# Shaping a nanobody against a gamma-butyrobetaine hydroxylase-like domain

A tryptophan set in a helix stands out at this binding site, which is otherwise built from strands and loops. The target is a gamma-butyrobetaine hydroxylase-like N-terminal domain-containing protein from Pseudomonadota. All structures here are computer predictions, and outcomes come from scoring their interfaces rather than from measurement.

Target sequence: MAGLNPGTPIPVEIKLHNKSRIVELAFENDERYELTYEFLRVFTPSAEARGHGAGQETLQVGKRDVEIVTIEPVGNYAIKPVFSDGHESGLYSWDILYTLCANRDALWQAYLDKLKAEGGSRDPSECRPEATKPPPSCGSGKR

Starting nanobody, numbered sequentially along its chain: QVQLQESGGGLVQPGGSLRLSCAASGTISAYNARGWYRQAPGKERELVASIFGGITRLYAESVEGRFTISRDNVKNTLYLQMNSLKPEDTAMYYCRDYDNDSWGQGTQVTVSS

Computed backbone of the complex, before any changes:
């Protein structure tokens, strides 16, 4: 078993909240966190999303409304969420989950900054007016 | 190989309770990750709850606060305590061992209006 840091808190309870699209995590050290489904999808540890190494991560766009279809245990030390966009290649070990929880706000702000700098959007691609037919109405722009 | 046997299903009124059991036999480690799934007619099988070999429990939103997953490592038996049952909980309930990707035969839960 590789990749676990000594002293990493172990989750004791994981709750899925589909209406608010939040995963609630309770750790054995009495810390509690909420991560959105979008956050988990954006910060997937999968090799596909990480590219060819550190600093080459693929910008994840269009994930605002992603759902988690199910979560599968892997090796008693990780989970594998299955997302509604078909992504299921991310293995979230306990140390990855805790790191994401502990750095949530900083990571999210960095993602938003990169999204703005690269002209990406959190909204699903069906809102983009690039077809030869009239585009669907996507006038809200809410974030 | 792996043999999983569910029991405890039945007919119950809304608001009632049932306790499902899943006995594992053969060479299944009591520390394997286990879970409960359910399948209503015409629907896909869906996760209800999982317990990882240690202390980690995971619940689907539809059952949060009403169902409790637990295990007895000496008897190698997985449990699902189901309280405040609703008609939408009506389904065939299946036990799964994740390490062997093994499934039980299922036990029917019917919550009649």
């Amino acid at each position: 078993m590789a990749g676990l840091n000594p002293g990493t808190p172990i989750p004791v309870e994981i709750k899925l909240h589909n209406k608010s699209r939040i995963v609630e995590l309770a750790f054995e050290n009495d810390e509690r966190y909420e991560l959105t489904y979008e956050f988990l999808r954006v910060f997937t540890p999968s090799a596909e999303a990480r590219g060819h190494g550190a600093g080459q991560e693929t910008l994840q766009v269009g994930k605002r409304d992603v759902e988690i279809v199910t979560i599968e245990p892997v090796g008693n030390y990780a989970i594998k969420p299955v997302f509604s966009d078909g992504h299921e290649s991310g293995l979230y070990s306990w140390d990855i989950l805790y790191t994401l929880c502990a750095n949530r706000d900083a990571l999210w702000q960095a993602y938003l900054d990169k999204l703005k700098a690269e002209g990406g959007s959190r909204d699903p691609s069906e809102c983009r007016p690039e077809a030869t037919k009239p585009p669907p109405s996507c006038g809200s722009g809410k974030r | 190989q792996v043999q999983l046997q569910e029991s405890g299903g039945g007919l119950v009124q809304p608001g009632g309770s049932l306790r499902l059991s899943c006995a594992a036999s053969g060479t299944i480690s009591a520390y394997n990750a286990r879970g409960w799934y359910r399948q209503a007619p015409g629907k896909e099988r869906e996760l209800v709850a999982s317990i990882f070999g240690g202390i980690t429990r995971l619940y689907a939103e539809s059952v949060e606060g009403r169902f409790t997953i637990s295990r007895d490592n000496v008897k190698n038996t997985l449990y699902l305590q189901m309280n405040s049952l609703k008609p939408e909980d009506t389904a065939m309930y299946y036990c799964r061992d994740y390490d062997n990707d093994s499934w039980g035969q299922g036990t029917q839960v019917t919550v009649s209006s």

The binder's Arg57 and Tyr59 in CDR2, with framework Glu61, pair backbone to backbone with target Val12, Ile14 and Leu16. Binder Phe52 rests against the tryptophan, Trp94, while Arg96 and Tyr98 in CDR3 meet target Glu72 and Pro73. Each mutant carries binder substitutions made on the baseline, the best design so far.

## 1. Gly53Glu/Ile55Arg

Problem: What follows when Gly53Glu/Ile55Arg adds opposite charges to CDR2?

Solution: The mutant is expected to be a stronger binder and becomes the baseline. Arg55 trades isoleucine's packing on target Ile10 and Val12 for a salt bridge with Glu28. Glu53 replaces glycine's backbone hydrogen bond to target Asn76 with packing, and bonds to Tyr77. Binder Thr56 also gains contact with target Trp94. Neither substitution can be credited alone.

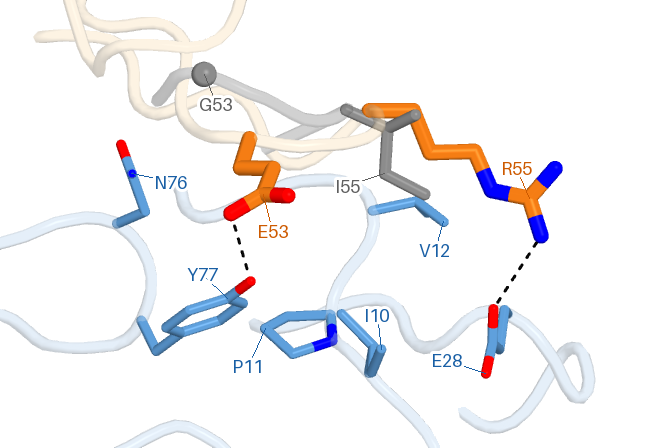
Gly53Glu/Ile55Arg near target Glu28, Asn76 and Tyr77, with old side chains gray, new ones orange and target residues blue. These views use one predicted model apiece and draw its polar contacts as dashes; only those that persist from model to model count as bonds in the text.

## 2. Arg57Asp/Leu58Asn

Problem: How does Arg57Asp/Leu58Asn, further along CDR2, fare?

Solution: It is far inferior by the score. In the baseline, Arg57 pairs with the backbone of target Val12 and Ile14, while Leu58 lies against Ile14 and Ile71. The mutant cannot be placed reliably, so its contacts are unknown.

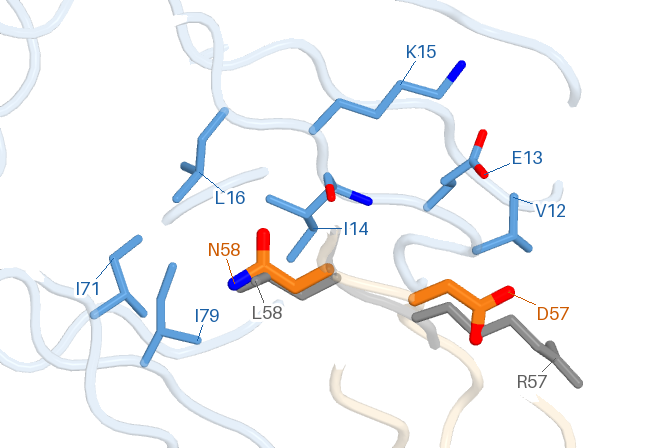
Arg57Asp/Leu58Asn laid onto the earlier design's pose, near target Val12, Ile14 and Ile71.

## 3. Leu58Asn

Problem: What does Leu58Asn do alone?

Solution: A much weaker binder is expected, with no dependable pose. Polar asparagine probably cannot replace leucine against the hydrophobic target residues Ile14 and Ile71.

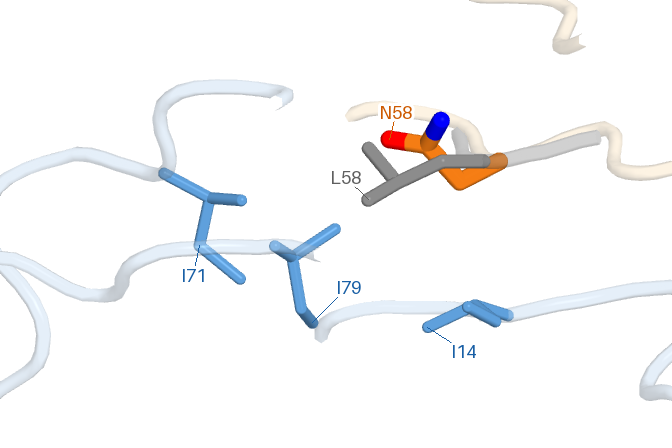
Leu58Asn laid onto the earlier design's pose, beside target Ile14, Ile71 and Ile79.

## 4. Arg57Asp

Problem: And Arg57Asp by itself?

Solution: This too scores far below the baseline, and its placement is uncertain. Arginine's bonds to target Val12 and Ile14 use backbone atoms, so they do not explain the result. Aspartate's low preference for strands, or its charge near target Glu13, may contribute.

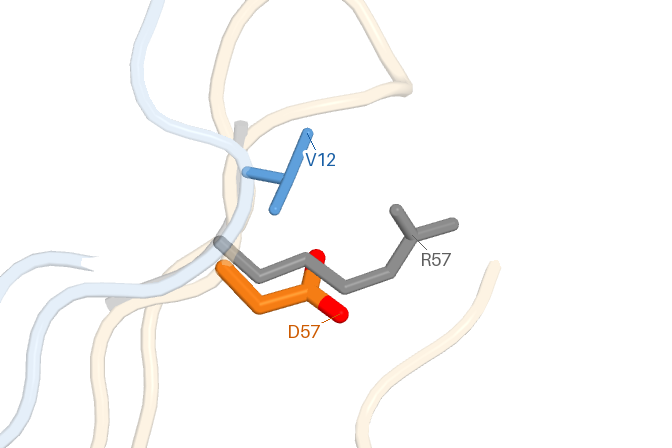
Arg57Asp beside target Val12.

## 5. Tyr59Arg/Arg96Gln

Problem: What comes of changing CDR2 and CDR3 together with Tyr59Arg/Arg96Gln?

Solution: Predicted binding is much weaker, and no trustworthy pose emerges. Baseline Tyr59 leans on target Glu13 and pairs with Ile14 and Leu16, while binder Arg96 forms a salt bridge with target Glu72. Neutral glutamine cannot keep that bridge, but either substitution could be responsible.

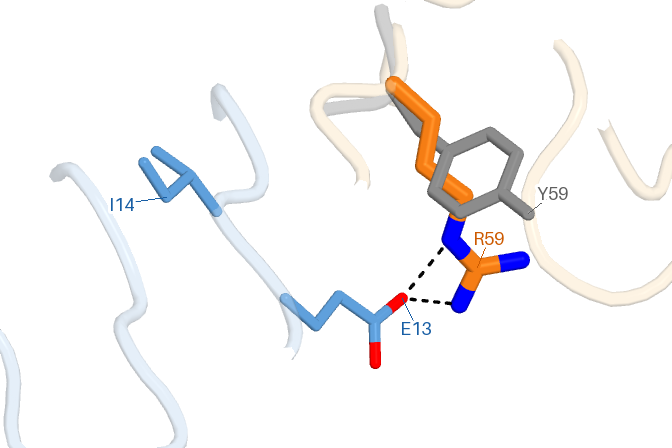
Tyr59Arg beside target Glu13 and Ile14.

## 6. Leu58Tyr

Problem: How does an aromatic ring, Leu58Tyr, compare with leucine?

Solution: By the score it is greatly inferior, leaving the pose unresolved. Tyrosine may be too bulky for leucine's place against target Ile14 and Ile71. Together with asparagine's result, this suggests that both size and hydrophobicity matter.

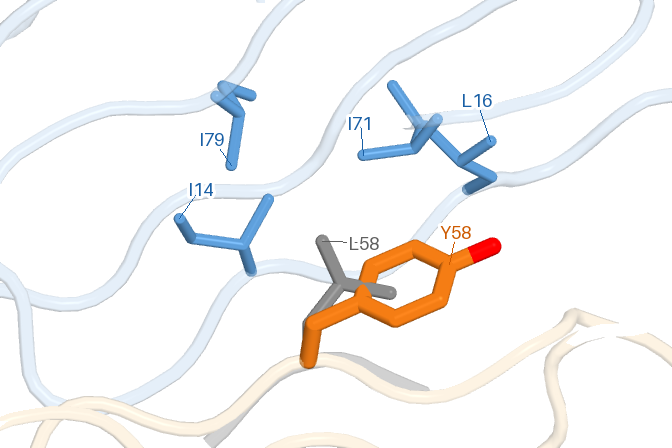
Leu58Tyr among target Ile14, Leu16, Ile71 and Ile79.

## 7. Ser50Val/Thr56Lys

Problem: What is the effect of Ser50Val/Thr56Lys in CDR2?

Solution: The mutant is expected to be a weaker binder. Val50 packs against target Pro73, which serine only grazes, and binder Tyr31 and Glu53 gain backbone hydrogen bonds to target Asn76. Lys56 still touches target Pro11 and Trp94 and adds Ile10, but lacks threonine's hydrogen bond to the Pro11 backbone. That loss may outweigh the gains.

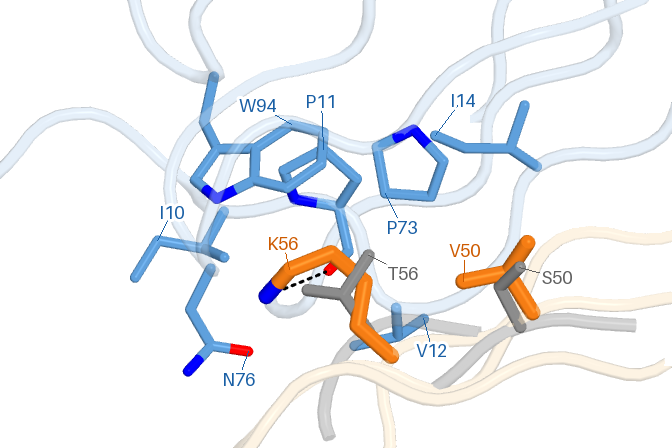
Ser50Val/Thr56Lys near target Ile10, Pro11, Pro73 and Trp94.

## 8. Thr56Glu

Problem: What happens with a negative charge there, Thr56Glu?

Solution: The score is far worse, and the model finds no convincing pose. Long, charged glutamate seems poorly suited to a spot where threonine both hydrogen-bonds to the backbone of target Pro11 and nestles against Trp94.

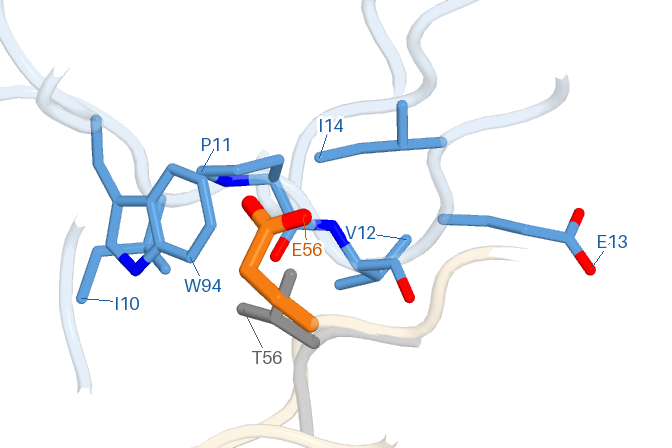
Thr56Glu laid onto the earlier design's pose, near target Pro11 and Trp94.

## 9. Phe52Ile

Problem: How does Phe52Ile, exchanging a CDR2 ring for a branched chain, perform?

Solution: It is superior by the score and is carried forward. Ile52 retains phenylalanine's contacts with target Pro73, Asn76 and Trp94 but loses Ile79. The smaller side chain may fit more comfortably, though the contacts alone do not explain the gain.

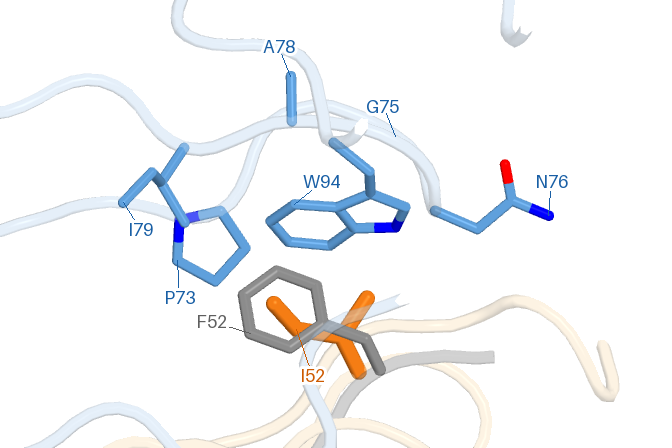
Phe52Ile among target Pro73, Asn76, Ile79 and Trp94.

## 10. Ser50Ala/Thr56Lys

Problem: Where does Ser50Ala/Thr56Lys stand against this new baseline?

Solution: Much weaker binding is predicted. Ala50, like serine, hardly reaches target Pro73. Lys56 gains target Ile10 but loses Ile14 and the hydrogen bond to Pro11, and binder Glu64 loses its salt bridge with target Lys15. Both lysine mutants fall short, which points to that substitution without isolating it.

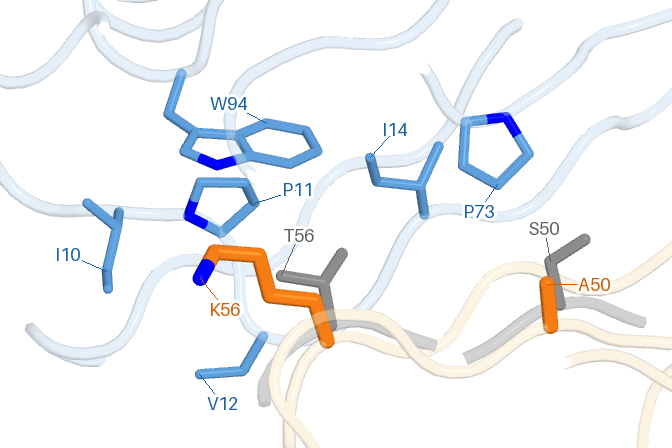
Ser50Ala/Thr56Lys near target Pro11, Ile14, Pro73 and Trp94.

## 11. Tyr98Ile

Problem: What does Tyr98Ile do in CDR3?

Solution: This mutant is far inferior by the score and has no reliable placement. Tyrosine lies against target Pro73, and aromatic faces often pack well on proline rings, an arrangement isoleucine presumably cannot reproduce.

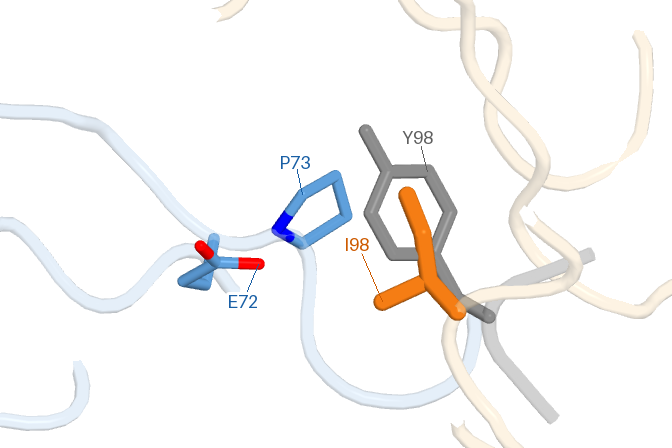
Tyr98Ile beside target Glu72 and Pro73.

## 12. Glu53Gly

Problem: What if Glu53Gly restores the original CDR2 glycine?

Solution: A stronger binder is expected, and it becomes the baseline. Glutamate packs against and hydrogen-bonds to target Asn76, which glycine merely brushes, so contacts do not account for the gain. Glycine may ease the loop's turn. In hindsight, Arg55 likely drove the first improvement, although position 52 has since changed.

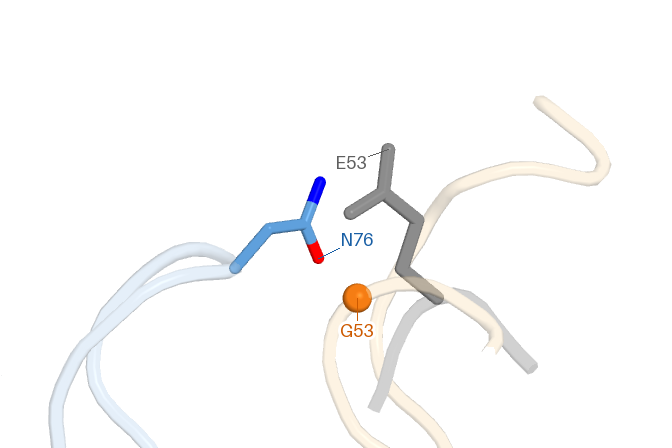
Glu53Gly beside target Asn76.

## 13. Tyr59Ile

Problem: How does Tyr59Ile affect the paired stretch of CDR2?

Solution: The mutant is inferior by the score. Ile59 keeps tyrosine's packing on target Glu13 and backbone bonds with Ile14 and Leu16, while binder Arg55 loses a contact with target Ile10. The cost may therefore be indirect.

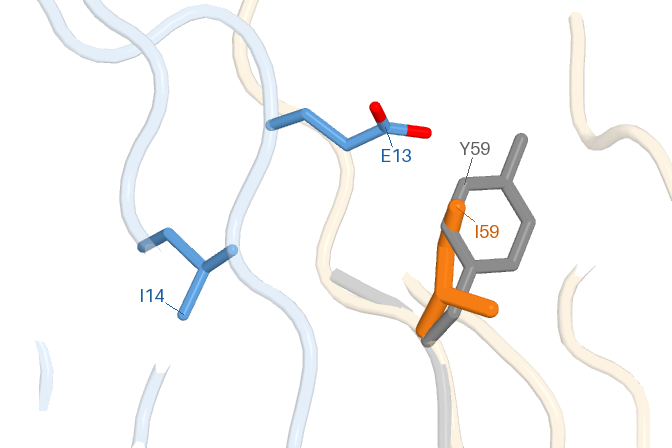
Tyr59Ile beside target Glu13 and Ile14.

## 14. Thr56Asn

Problem: What about Thr56Asn, which keeps this CDR2 position neutral and polar?

Solution: Expected binding is far weaker, with no settled pose. Threonine offers a hydroxyl to the backbone of target Pro11 while fitting against Ile14 and Trp94. Asparagine, like glutamate and lysine, probably lacks the shape to do both.

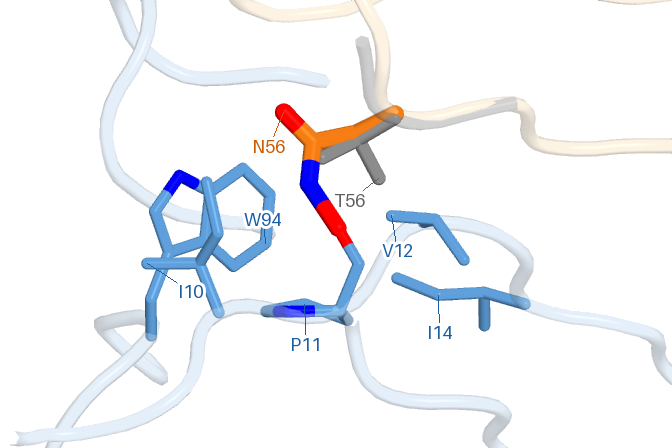
Thr56Asn near target Pro11, Ile14 and Trp94.

## 15. Tyr98Leu

Problem: How does Tyr98Leu fare in CDR3?

Solution: It scores far below the baseline. Leucine still touches target Pro73, and binder Glu61 gains packing on target Leu16, so the contacts leave the drop unexplained. With isoleucine's result, it suggests that hydrophobicity cannot stand in for tyrosine's ring.

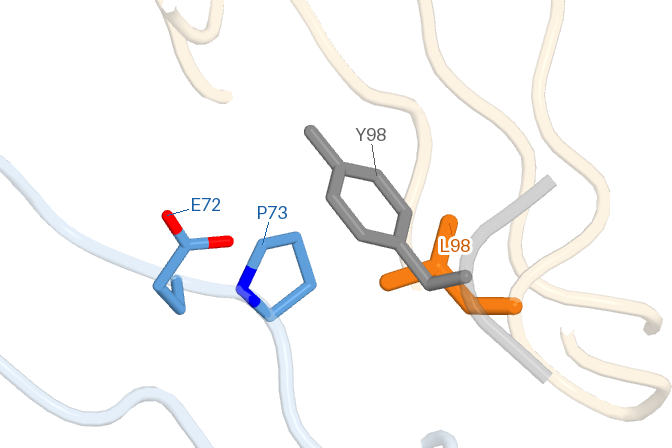
Tyr98Leu beside target Glu72 and Pro73.

## What this target wants

The best design carries Phe52Ile/Ile55Arg. It is far superior to the start by the score, and its interface is predicted with confidence.

Final sequence: QVQLQESGGGLVQPGGSLRLSCAASGTISAYNARGWYRQAPGKERELVASIIGGRTRLYAESVEGRFTISRDNVKNTLYLQMNSLKPEDTAMYYCRDYDNDSWGQGTQVTVSS

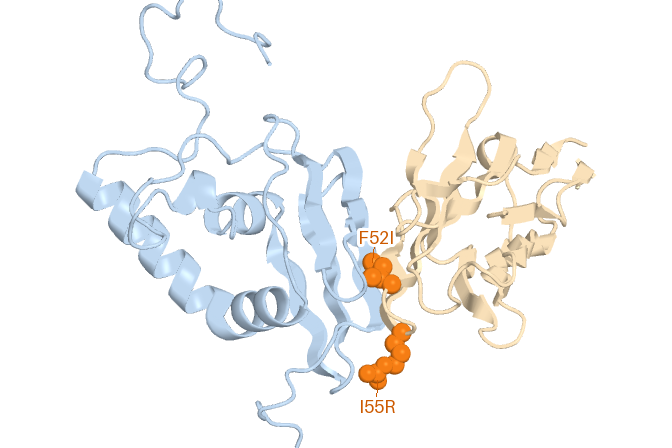
The final complex, with the target pale blue, the binder pale orange and the side chains changed by Phe52Ile/Ile55Arg as orange spheres.

The predictions favor a binder whose Arg57 and Tyr59 pair with the target backbone from Val12 to Leu16. Alongside them, binder Thr56 supplies a compact hydrogen-bonding group for target Pro11, and Leu58 a medium-sized hydrophobic side chain for target Ile14 and Ile71. Isoleucine is preferred to phenylalanine at binder position 52, against target Pro73 and Trp94, and glycine to glutamate at 53. Binder Tyr98 offers a ring to target Pro73, while arginines at 55 and 96 meet target Glu28 and Glu72, though neither arginine is tested alone.

The predictions disfavor aspartate at binder position 57, longer polar or charged side chains at 56, asparagine or tyrosine at 58, and aliphatic replacements for the tyrosines at 59 and especially 98.